# Antibody mutations against an HTH LytTR-type domain-containing protein from Emticicia

Target sequence: MMNTVKILHKKRVFADEIVMLKGNVNYTELHFKNGKKIILAKTLKILYSTFSEHGFFRINRSNAVNIRYLSKTLENYAVVKLVNNVELNVSRRRRKHLKEFIYETTNI

Starting antibody Fv, with each chain numbered sequentially: VH: QVQLKQSGPGLVQPGGSLSITCTVSGFSDGINYDHWVRQSPGKGLEWLGVIEEDGDARYNTPFTSRLSINKDNSKSQVFFKMNSLQSNDTAIYYCARLEIGEEPYKLYWGQGTLVTVSA VL: DIQMTQSPVILSVSPGERVSFSCRASQSVSNYLHWYQQRTNGSPRLLIKYATTLESGIPSRFSGSGSGTDFTLSINSVESEDIADYYCQQSSGSVRTFGAGTKLELK

Backbone model:
């Protein structure tokens, strides 16, 4: 299954290779499962609009996570832990939406 | 390694209540969902509902008024209670756990509980 | 609710033959279609998830294909241990539903 996303005019990446997006005001870091990072001069908002169709969920102002790489939640969805052992806080208003998104994305 | 053990079996009179306890052992630390499914000659396999790790439950529409799923994480137990049983509720009732984490998504089944509603 | 229709009701094949099970949904379920095996007196066992993904521990002779409304489970070389009932199940709608099943028999 082809899961590439366009990140620049002539550059595409495989969404399933990316664990999370970490935003700053003016740029966003793409964190790959192999530890590689790419920095793009695009806001998290812009990149999230592209990645949201590929199983990414924005958990707070600064972070969107790929649910494929979620290993567990803590404190009733207040914290997510990824397969690379990174722990991230979930904004209070996003916790119910995260819970629903995980359920719908992993439904069997 | 994950094992689900169900209480039972049950004989219920029409209008009575059914309670099944599903005890889970050997589970991982990942996210989990505990589903309930029944199997009857008349309707085959029917999904009844699911409870999430935090105790939030969702029910199949026909059962919302008479089905309650609860859990006690400290005892690794899931409780299924259904009221107002009639003869067409005679079935084998299963609990099943979906685990999400470092291993691929994995679905584990209990052994089933035969429930008979006497005429 | 989304209806799941399985055909045929019974499949009779010789050991070593290829067999296919058909499942049709009354509306698109995308790839949210799963296949189960149930042996006599056993609990259901997940074989294929999301139409094509083999569950861990399931022999590679099992495969799944299809998307939308038409789905197929295949066994490329049937073994005696494969005698069972086979069910498809969708999880696209708010209510999960199962097909009525196909029984696999050996001649």
């Amino acid at each position: 299954m082809m899961n590439t996303v366009k990140i620049l005019h002539k550059k595409r990446v495989f969404a399933d290779e990316i664990v999370m997006l970490k935003g700053n005001v003016n740029y966003t870091e793409l964190h790959f499962k192999n530890g590689k990072k790419i920095i793009l001069a695009k806001t998290l908002k812009i990149l999230y609009s592209t990645f949201s169709e590929h199983g990414f969920f924005r958990i707070n102002r600064s972070n969107a996570v790929n649910i494929r790489y979620l290993s567990k939640t803590l404190e009733n969805y207040a914290v997510v832990k990824l397969v690379n052992n990174v722990e991230l806080n979930v904004s209070r208003r996003r916790r119910k939406h995260l819970k629903e998104f995980i359920y719908e994305t992993t439904n069997i | 390694q994950v094992q689900l053990k169900q209480s039972g079996p049950g004989l219920v009179q029409p209008g009575g209540s059914l309670s099944i306890t599903c005890t889970v052992s050997g589970f991982s630390d990942g996210i989990n969902y505990d589903h309930w499914v029944r199997q009857s000659p008349g309707k085959g396999l029917e999904w009844l509902g699911v409870i999430e790790e935090d105790g939030d439950a969702r029910y199949n529409t026909p059962f919302t008024s008479r089905l309650s799923i609860n859990k006690d994480n400290s005892k690794s137990q899931v409780f299924f209670k259904m009221n107002s049983l009639q003869s067409n509720d005679t079935a084998i009732y299963y609990c099943a756990r979906l685990e999400i984490g470092e291993e691929p998504y994995k679905l584990y089944w209990g052994q089933g509980t035969l429930v008979t509603v006497s005429a | 609710d989304i209806q799941m229709t399985q055909s045929p009701v019974i499949l009779s094949v010789s050991p070593g033959e290829r067999v296919s099970f058909s499942c049709r949904a009354s509306q698109s379920v995308s790839n949210y279609l799963h296949w189960y095996q149930q042996r006599t007196n056993g609990s259901p066992r997940l074989l294929i998830k999301y139409a094509t993904t083999l569950e861990s521990g399931i022999p590679s002779r099992f495969s799944g294909s299809g998307s939308g409304t038409d789905f197929t489970l295949s066994i490329n070389s049937v073994e005696s241990e494969d005698i069972a009932d086979y069910y498809c199940q969708q999880s696209s709608g708010s209510v999960r539903t199962f097909g009525a099943g196909t029984k696999l028999e050996l001649k």

All structures and binding outcomes here came from computation, and none was measured.

## 1. Heavy-chain R58I and light-chain Y50S

In the variant with heavy-chain R58I and light-chain Y50S, the predicted hold on the target was weaker than that of the starting design, which remained the baseline. Isoleucine kept R58's contact with target Y103 but lost its salt bridge to E100. Light-chain Y50 had hydrogen-bonded to the backbone of target T106 and N107 and rested against I108, whereas serine made no lasting contact. Either loss could have mattered.

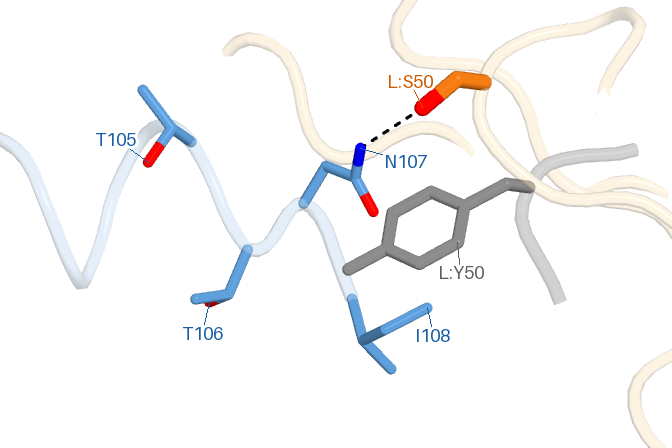
Light-chain Y50S is shown with the old side chain in gray, the new one in orange, and target T105, T106, N107 and I108 in blue. The close-ups each come from a single predicted structure, whose polar contacts are dashed; some don't hold up in repeat predictions, and the text doesn't count them.

## 2. Heavy-chain E52D

Heavy-chain E52D was probably a neutral change for predicted binding, and was not kept. The shorter acid in CDR-H2 traded a hydrogen bond to target Y77 for a salt bridge to K99. Neighboring heavy-chain E53 took over the bond to Y77, so the loop seemed to have redistributed its polar contacts without benefit.

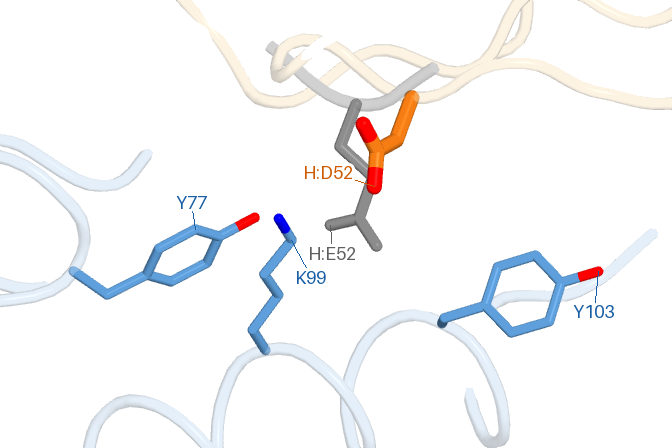
Heavy-chain E52D is shown with target Y77, K99 and Y103.

## 3. Heavy-chain V50W

With heavy-chain V50W, modelled binding got worse, and the baseline stood. Tryptophan lay against target Y103 as valine had, but heavy-chain Y33 and R58 lost their packing against that ring. New hydrogen bonds elsewhere did not compensate. The bulky indole probably crowded out its neighbors.

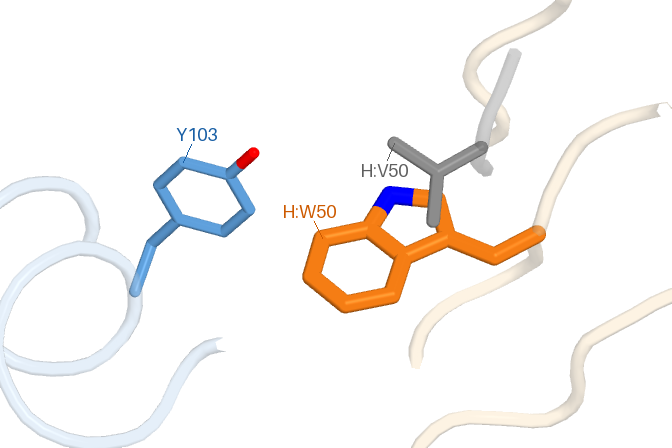
Heavy-chain V50W is shown with target Y103.

## 4. Heavy-chain R58S

The heavy-chain R58S variant was predicted to hold the target about as firmly as the baseline, and was set aside. Serine gave up both the salt bridge to target E100 and the contact with Y103, while light-chain S91 gained a hydrogen bond to target N107. The arginine thus looked dispensable, which cast suspicion on light-chain Y50S in the first variant.

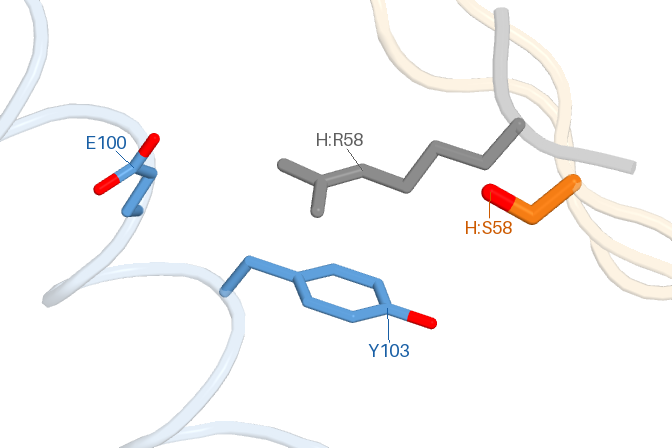
Heavy-chain R58S is shown with target E100 and Y103.

## 5. Heavy-chain Y33L and V50T

Heavy-chain Y33L and V50T together probably made a worse binder, by the prediction, and were dropped. Both new side chains still touched target Y103, but leucine could not reproduce Y33's hydrogen bond to its backbone. Heavy-chain L98 and light-chain H34 also lost contact with target I108. The missing bond or the more polar threonine might each have contributed.

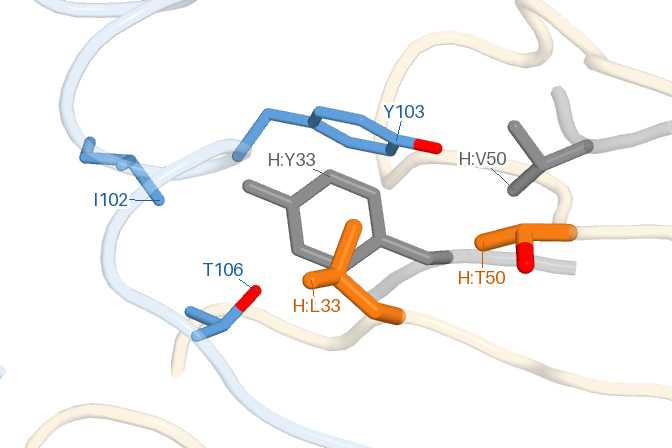
Heavy-chain Y33L and V50T are shown with target I102, Y103 and T106.

## 6. Light-chain S91T

With light-chain S91T, computed binding stayed about where it was, and so did the baseline. Threonine in CDR-L3 retained the hydrogen bond to the backbone of target N107 and the contact with I108, but lost serine's other interactions with N107. Heavy-chain Y33 and H35 engaged N107 instead, perhaps balancing the loss.

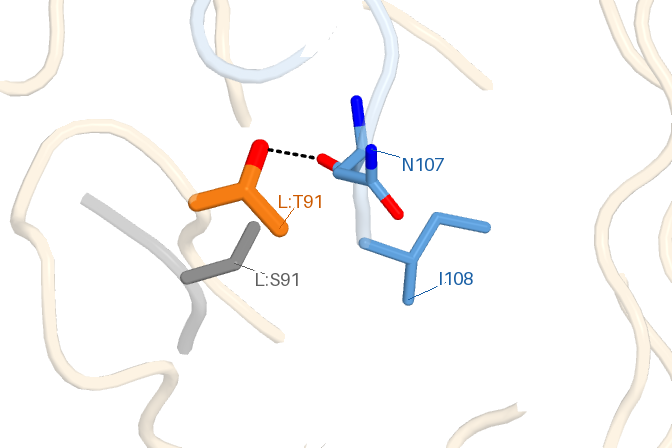
Light-chain S91T is shown with target N107 and I108.

## 7. Heavy-chain V50R and light-chain Y32W

In the variant combining heavy-chain V50R and light-chain Y32W, the predicted hold was far weaker, and neither mutation was retained. V50 had sat against target Y103, while Y32 had only grazed E104 and N107. The variant could not be placed reliably on the target, so its contacts offered no explanation. A long, charged side chain in valine's space was a plausible problem, though the tryptophan could not be cleared.

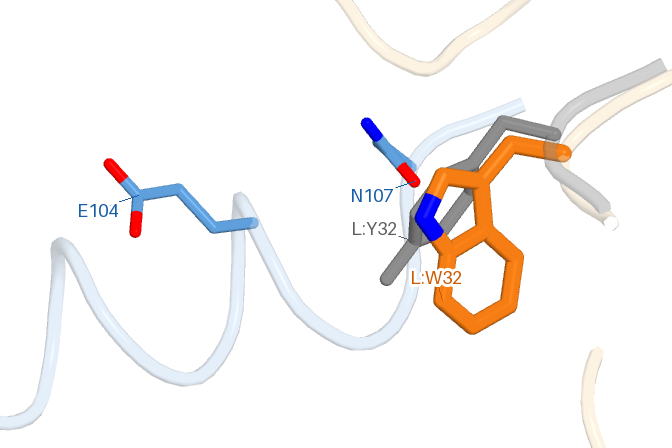
Light-chain Y32W, laid onto the baseline pose, is shown with target E104 and N107.

## 8. Heavy-chain E52A

Heavy-chain E52A came out as probably neutral for predicted binding, and was not adopted. Alanine lost the hydrogen bond to target Y77 and formed no persistent contact of its own. Together with E52D, this suggested that the glutamate contributed little.

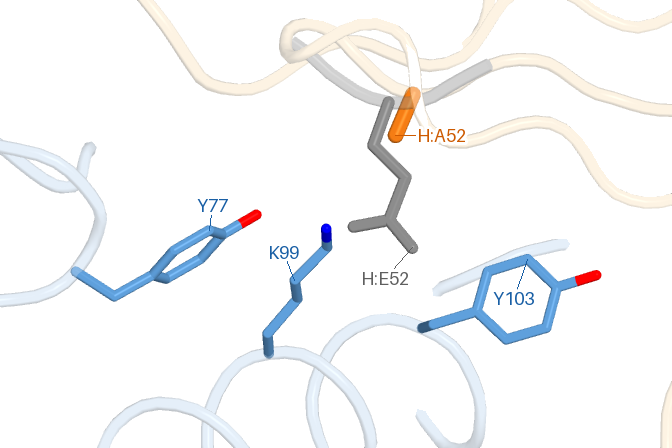
Heavy-chain E52A is shown with target Y77, K99 and Y103.

## 9. Heavy-chain L98S and light-chain R96Y

With heavy-chain L98S and light-chain R96Y, modelled binding got far worse, leaving the baseline in place. L98 had lain against target I108, and R96 had hydrogen-bonded to Y103 and the I108 backbone. No trustworthy complex emerged. Both mutations altered partners of the target's last residue, hinting at its importance, but their effects could not be separated.

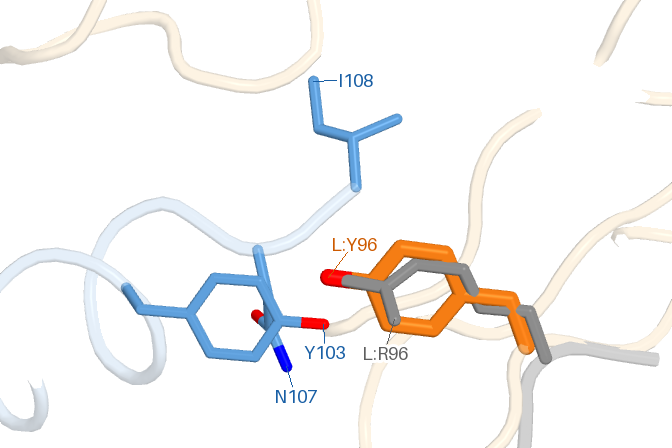
Light-chain R96Y, laid onto the baseline pose, is shown with target Y103, N107 and I108.

## 10. Light-chain Y32R

The light-chain Y32R variant had a stronger predicted hold and became the baseline. Where tyrosine in CDR-L1 had merely brushed target E104 and N107, arginine hydrogen-bonded to the E104 backbone. A long, flexible donor probably suited a carbonyl near the end of this helix. Target N107 also gained contacts with heavy-chain Y33 and H35 while losing some with light-chain S91.

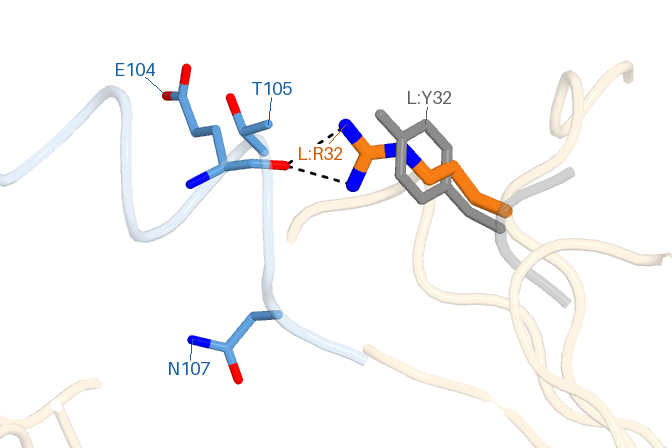
Light-chain Y32R is shown with target E104, T105 and N107.

## 11. Heavy-chain Y33K and light-chain H34L

Heavy-chain Y33K with light-chain H34L probably gave a worse binder in the model, and the pair was discarded. Lysine bonded to the backbone of target I102 and T106, but gave up tyrosine's bond to the Y103 backbone and its packing against Y103 and N107. Leucine touched target I108 as histidine had. Both variants that replaced heavy-chain Y33 had now fallen back, suggesting that its ring mattered, although neither changed it alone.

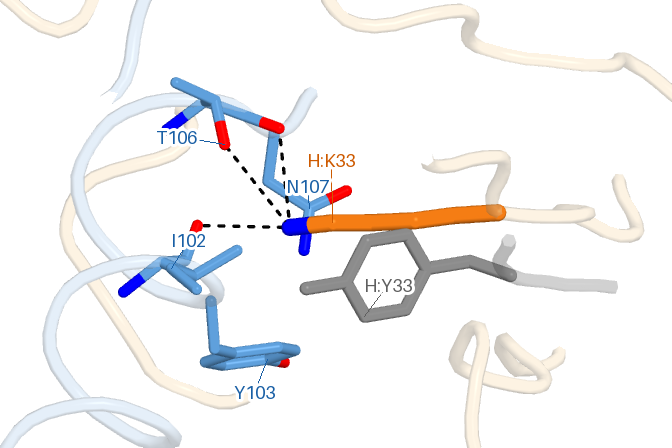
Heavy-chain Y33K is shown with target I102, Y103, T106 and N107.

## 12. Heavy-chain D29E and light-chain Y50S

When heavy-chain D29E was paired with light-chain Y50S, predicted binding got worse, and the baseline was unchanged. Either acid at position 29 only skimmed target K72. Serine, however, lost Y50's hydrogen bond to the backbone of target T106, presumably being too short to reach it, and was the likelier cause.

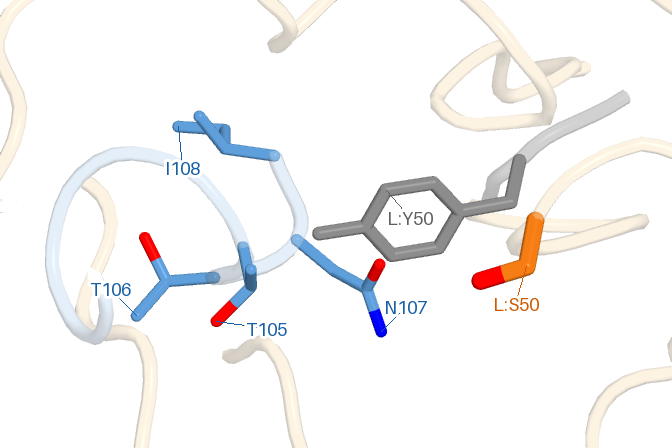
Light-chain Y50S is shown with target T105, T106, N107 and I108.

## 13. Heavy-chain L98Q

In the heavy-chain L98Q variant, the computed hold was essentially unchanged, and the mutation was not kept. Leucine in CDR-H3 had nestled against target N107 and I108. Glutamine instead touched T106 and hydrogen-bonded to the side chain and backbone of N107. The pose shifted, and heavy-chain D54 lost its salt bridge to target K99, so the new bonds apparently only offset the losses.

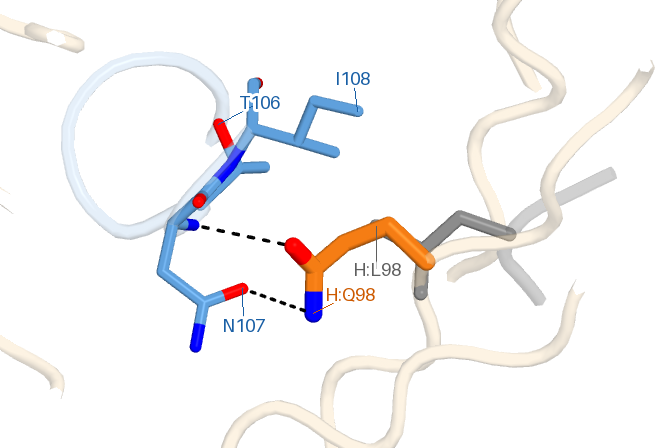
Heavy-chain L98Q is shown with target T106, N107 and I108.

## 14. Heavy-chain D29E

Heavy-chain D29E alone was probably neutral for modelled binding, and was left out. Aspartate's marginal contact with target K72 disappeared at no evident cost. This pointed to light-chain Y50S as the damaging mutation in variant 12.

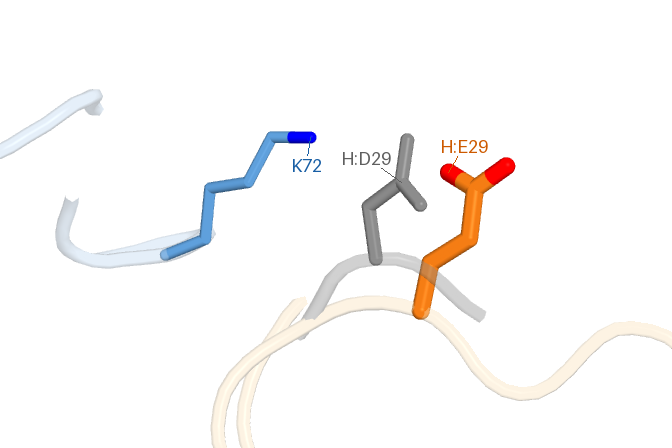
Heavy-chain D29E is shown with target K72.

## 15. Heavy-chain G101A

With heavy-chain G101A, predicted binding stayed roughly level, and the baseline remained. Alanine, like glycine, lay at the fringe of target L70 and S71. Nearby heavy-chain E103 gained a salt bridge to target R68, but this brought no clear advantage.

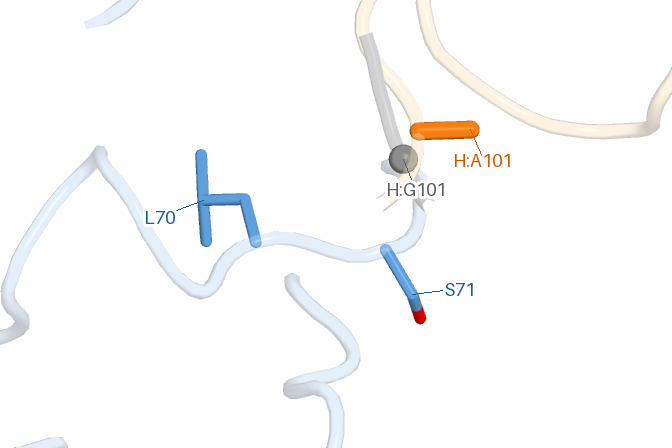
Heavy-chain G101A is shown with target L70 and S71.

## 16. Heavy-chain E52F and light-chain H34I

In the variant with heavy-chain E52F and light-chain H34I, the predicted hold was stronger, and both mutations joined Y32R in the baseline. Glutamate had by then been only loosely near target Y77, K99 and Y103, whereas phenylalanine packed against K99 and Y103. Its ring plausibly suited the lysine's aliphatic stem and the tyrosine's face.

Isoleucine kept histidine's contact with target I108, and heavy-chain H35, Y105 and L107 closed around that residue as light-chain K49 let go. Better nonpolar packing at either site could have explained the gain.

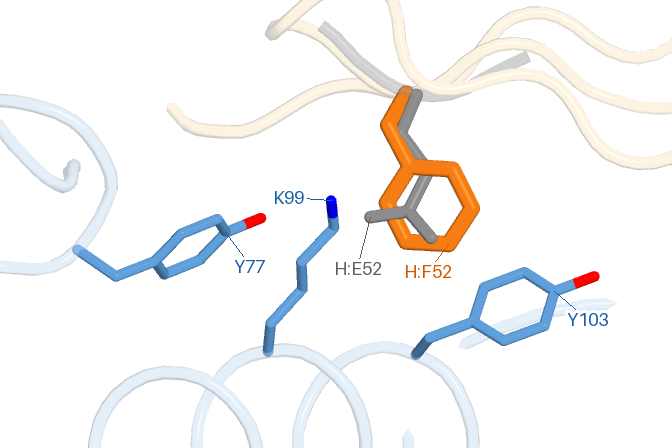
Heavy-chain E52F is shown with target Y77, K99 and Y103.

## 17. Heavy-chain L98N

Heavy-chain L98N probably made a worse binder, as computed, and was not carried forward. Asparagine still touched target N107, but exchanged leucine's packing against I108 for a hydrogen bond to its backbone. Heavy-chain Y105 also lost contact with I108. Since glutamine had been tolerated on the previous baseline, polarity alone was an unlikely explanation, and the shorter amide may have filled the space less well.

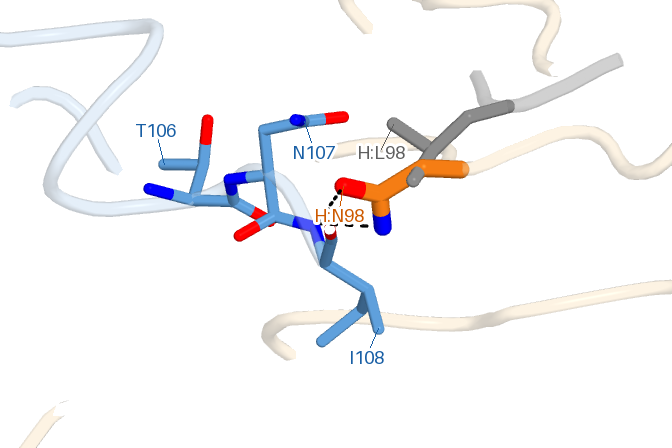
Heavy-chain L98N is shown with target T106, N107 and I108.

## 18. Heavy-chain P104L

With heavy-chain P104L, predicted binding got better, and the mutation was kept. Proline in CDR-H3 had made no sustained contact, while leucine reached target I67 and R68. It probably added nonpolar surface against the isoleucine and the arginine's stem, and removing proline may also have relaxed the loop. Heavy-chain I31 and Y33 gained contact with target I102, though heavy-chain D29 and I31 lost theirs with K72.

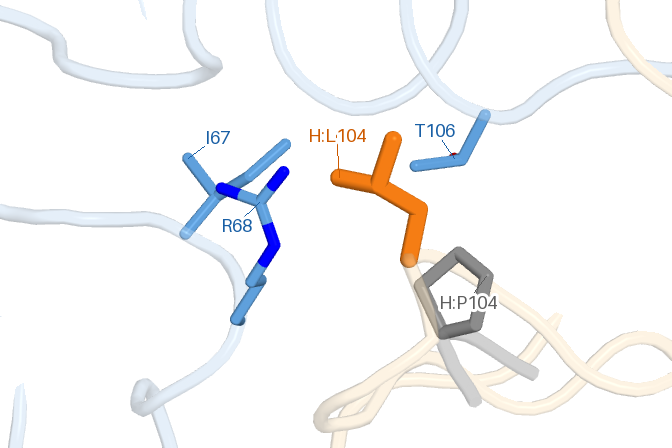
Heavy-chain P104L is shown with target I67, R68 and T106.

## The final design and what the target wants

The best design carried heavy-chain E52F and P104L with light-chain Y32R and H34I. It was predicted to bind far better than the starting antibody, through a confidently modelled interface.

Final sequence: VH: QVQLKQSGPGLVQPGGSLSITCTVSGFSDGINYDHWVRQSPGKGLEWLGVIFEDGDARYNTPFTSRLSINKDNSKSQVFFKMNSLQSNDTAIYYCARLEIGEELYKLYWGQGTLVTVSA VL: DIQMTQSPVILSVSPGERVSFSCRASQSVSNRLIWYQQRTNGSPRLLIKYATTLESGIPSRFSGSGSGTDFTLSINSVESEDIADYYCQQSSGSVRTFGAGTKLELK

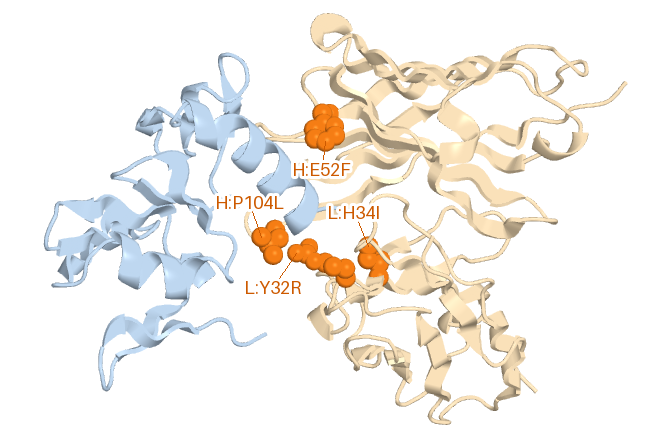
The whole final complex is shown with the target in pale blue, the binder in pale orange and the mutated side chains as orange spheres.

The predictions favored a binder that wrapped the target's last helix and tail. Around target K99 and Y103, that meant aromatic rings at heavy-chain 33 and 52, with a compact valine at 50. Heavy-chain D54 and D56 supplied salt bridges to K99. Target I108 sat in a largely nonpolar pocket that included light-chain I34 and heavy-chain Y105 and L107, with heavy-chain L98 alongside at T106 and N107.

The exposed backbone from target E104 to I108 suited hydrogen-bond donors with enough reach, supplied by light-chain R32, Y50, S91 and R96. A leucine at heavy-chain 104 extended the interface to target I67 and R68. By contrast, the acids at heavy-chain 29 and 52 and the salt bridge from heavy-chain R58 appeared to matter little.

The predictions argued against bulk at heavy-chain 50, serine at light-chain 50 and short polar side chains at heavy-chain 98. Replacing heavy-chain Y33 or light-chain R96 also looked risky, though that evidence came only from paired mutations.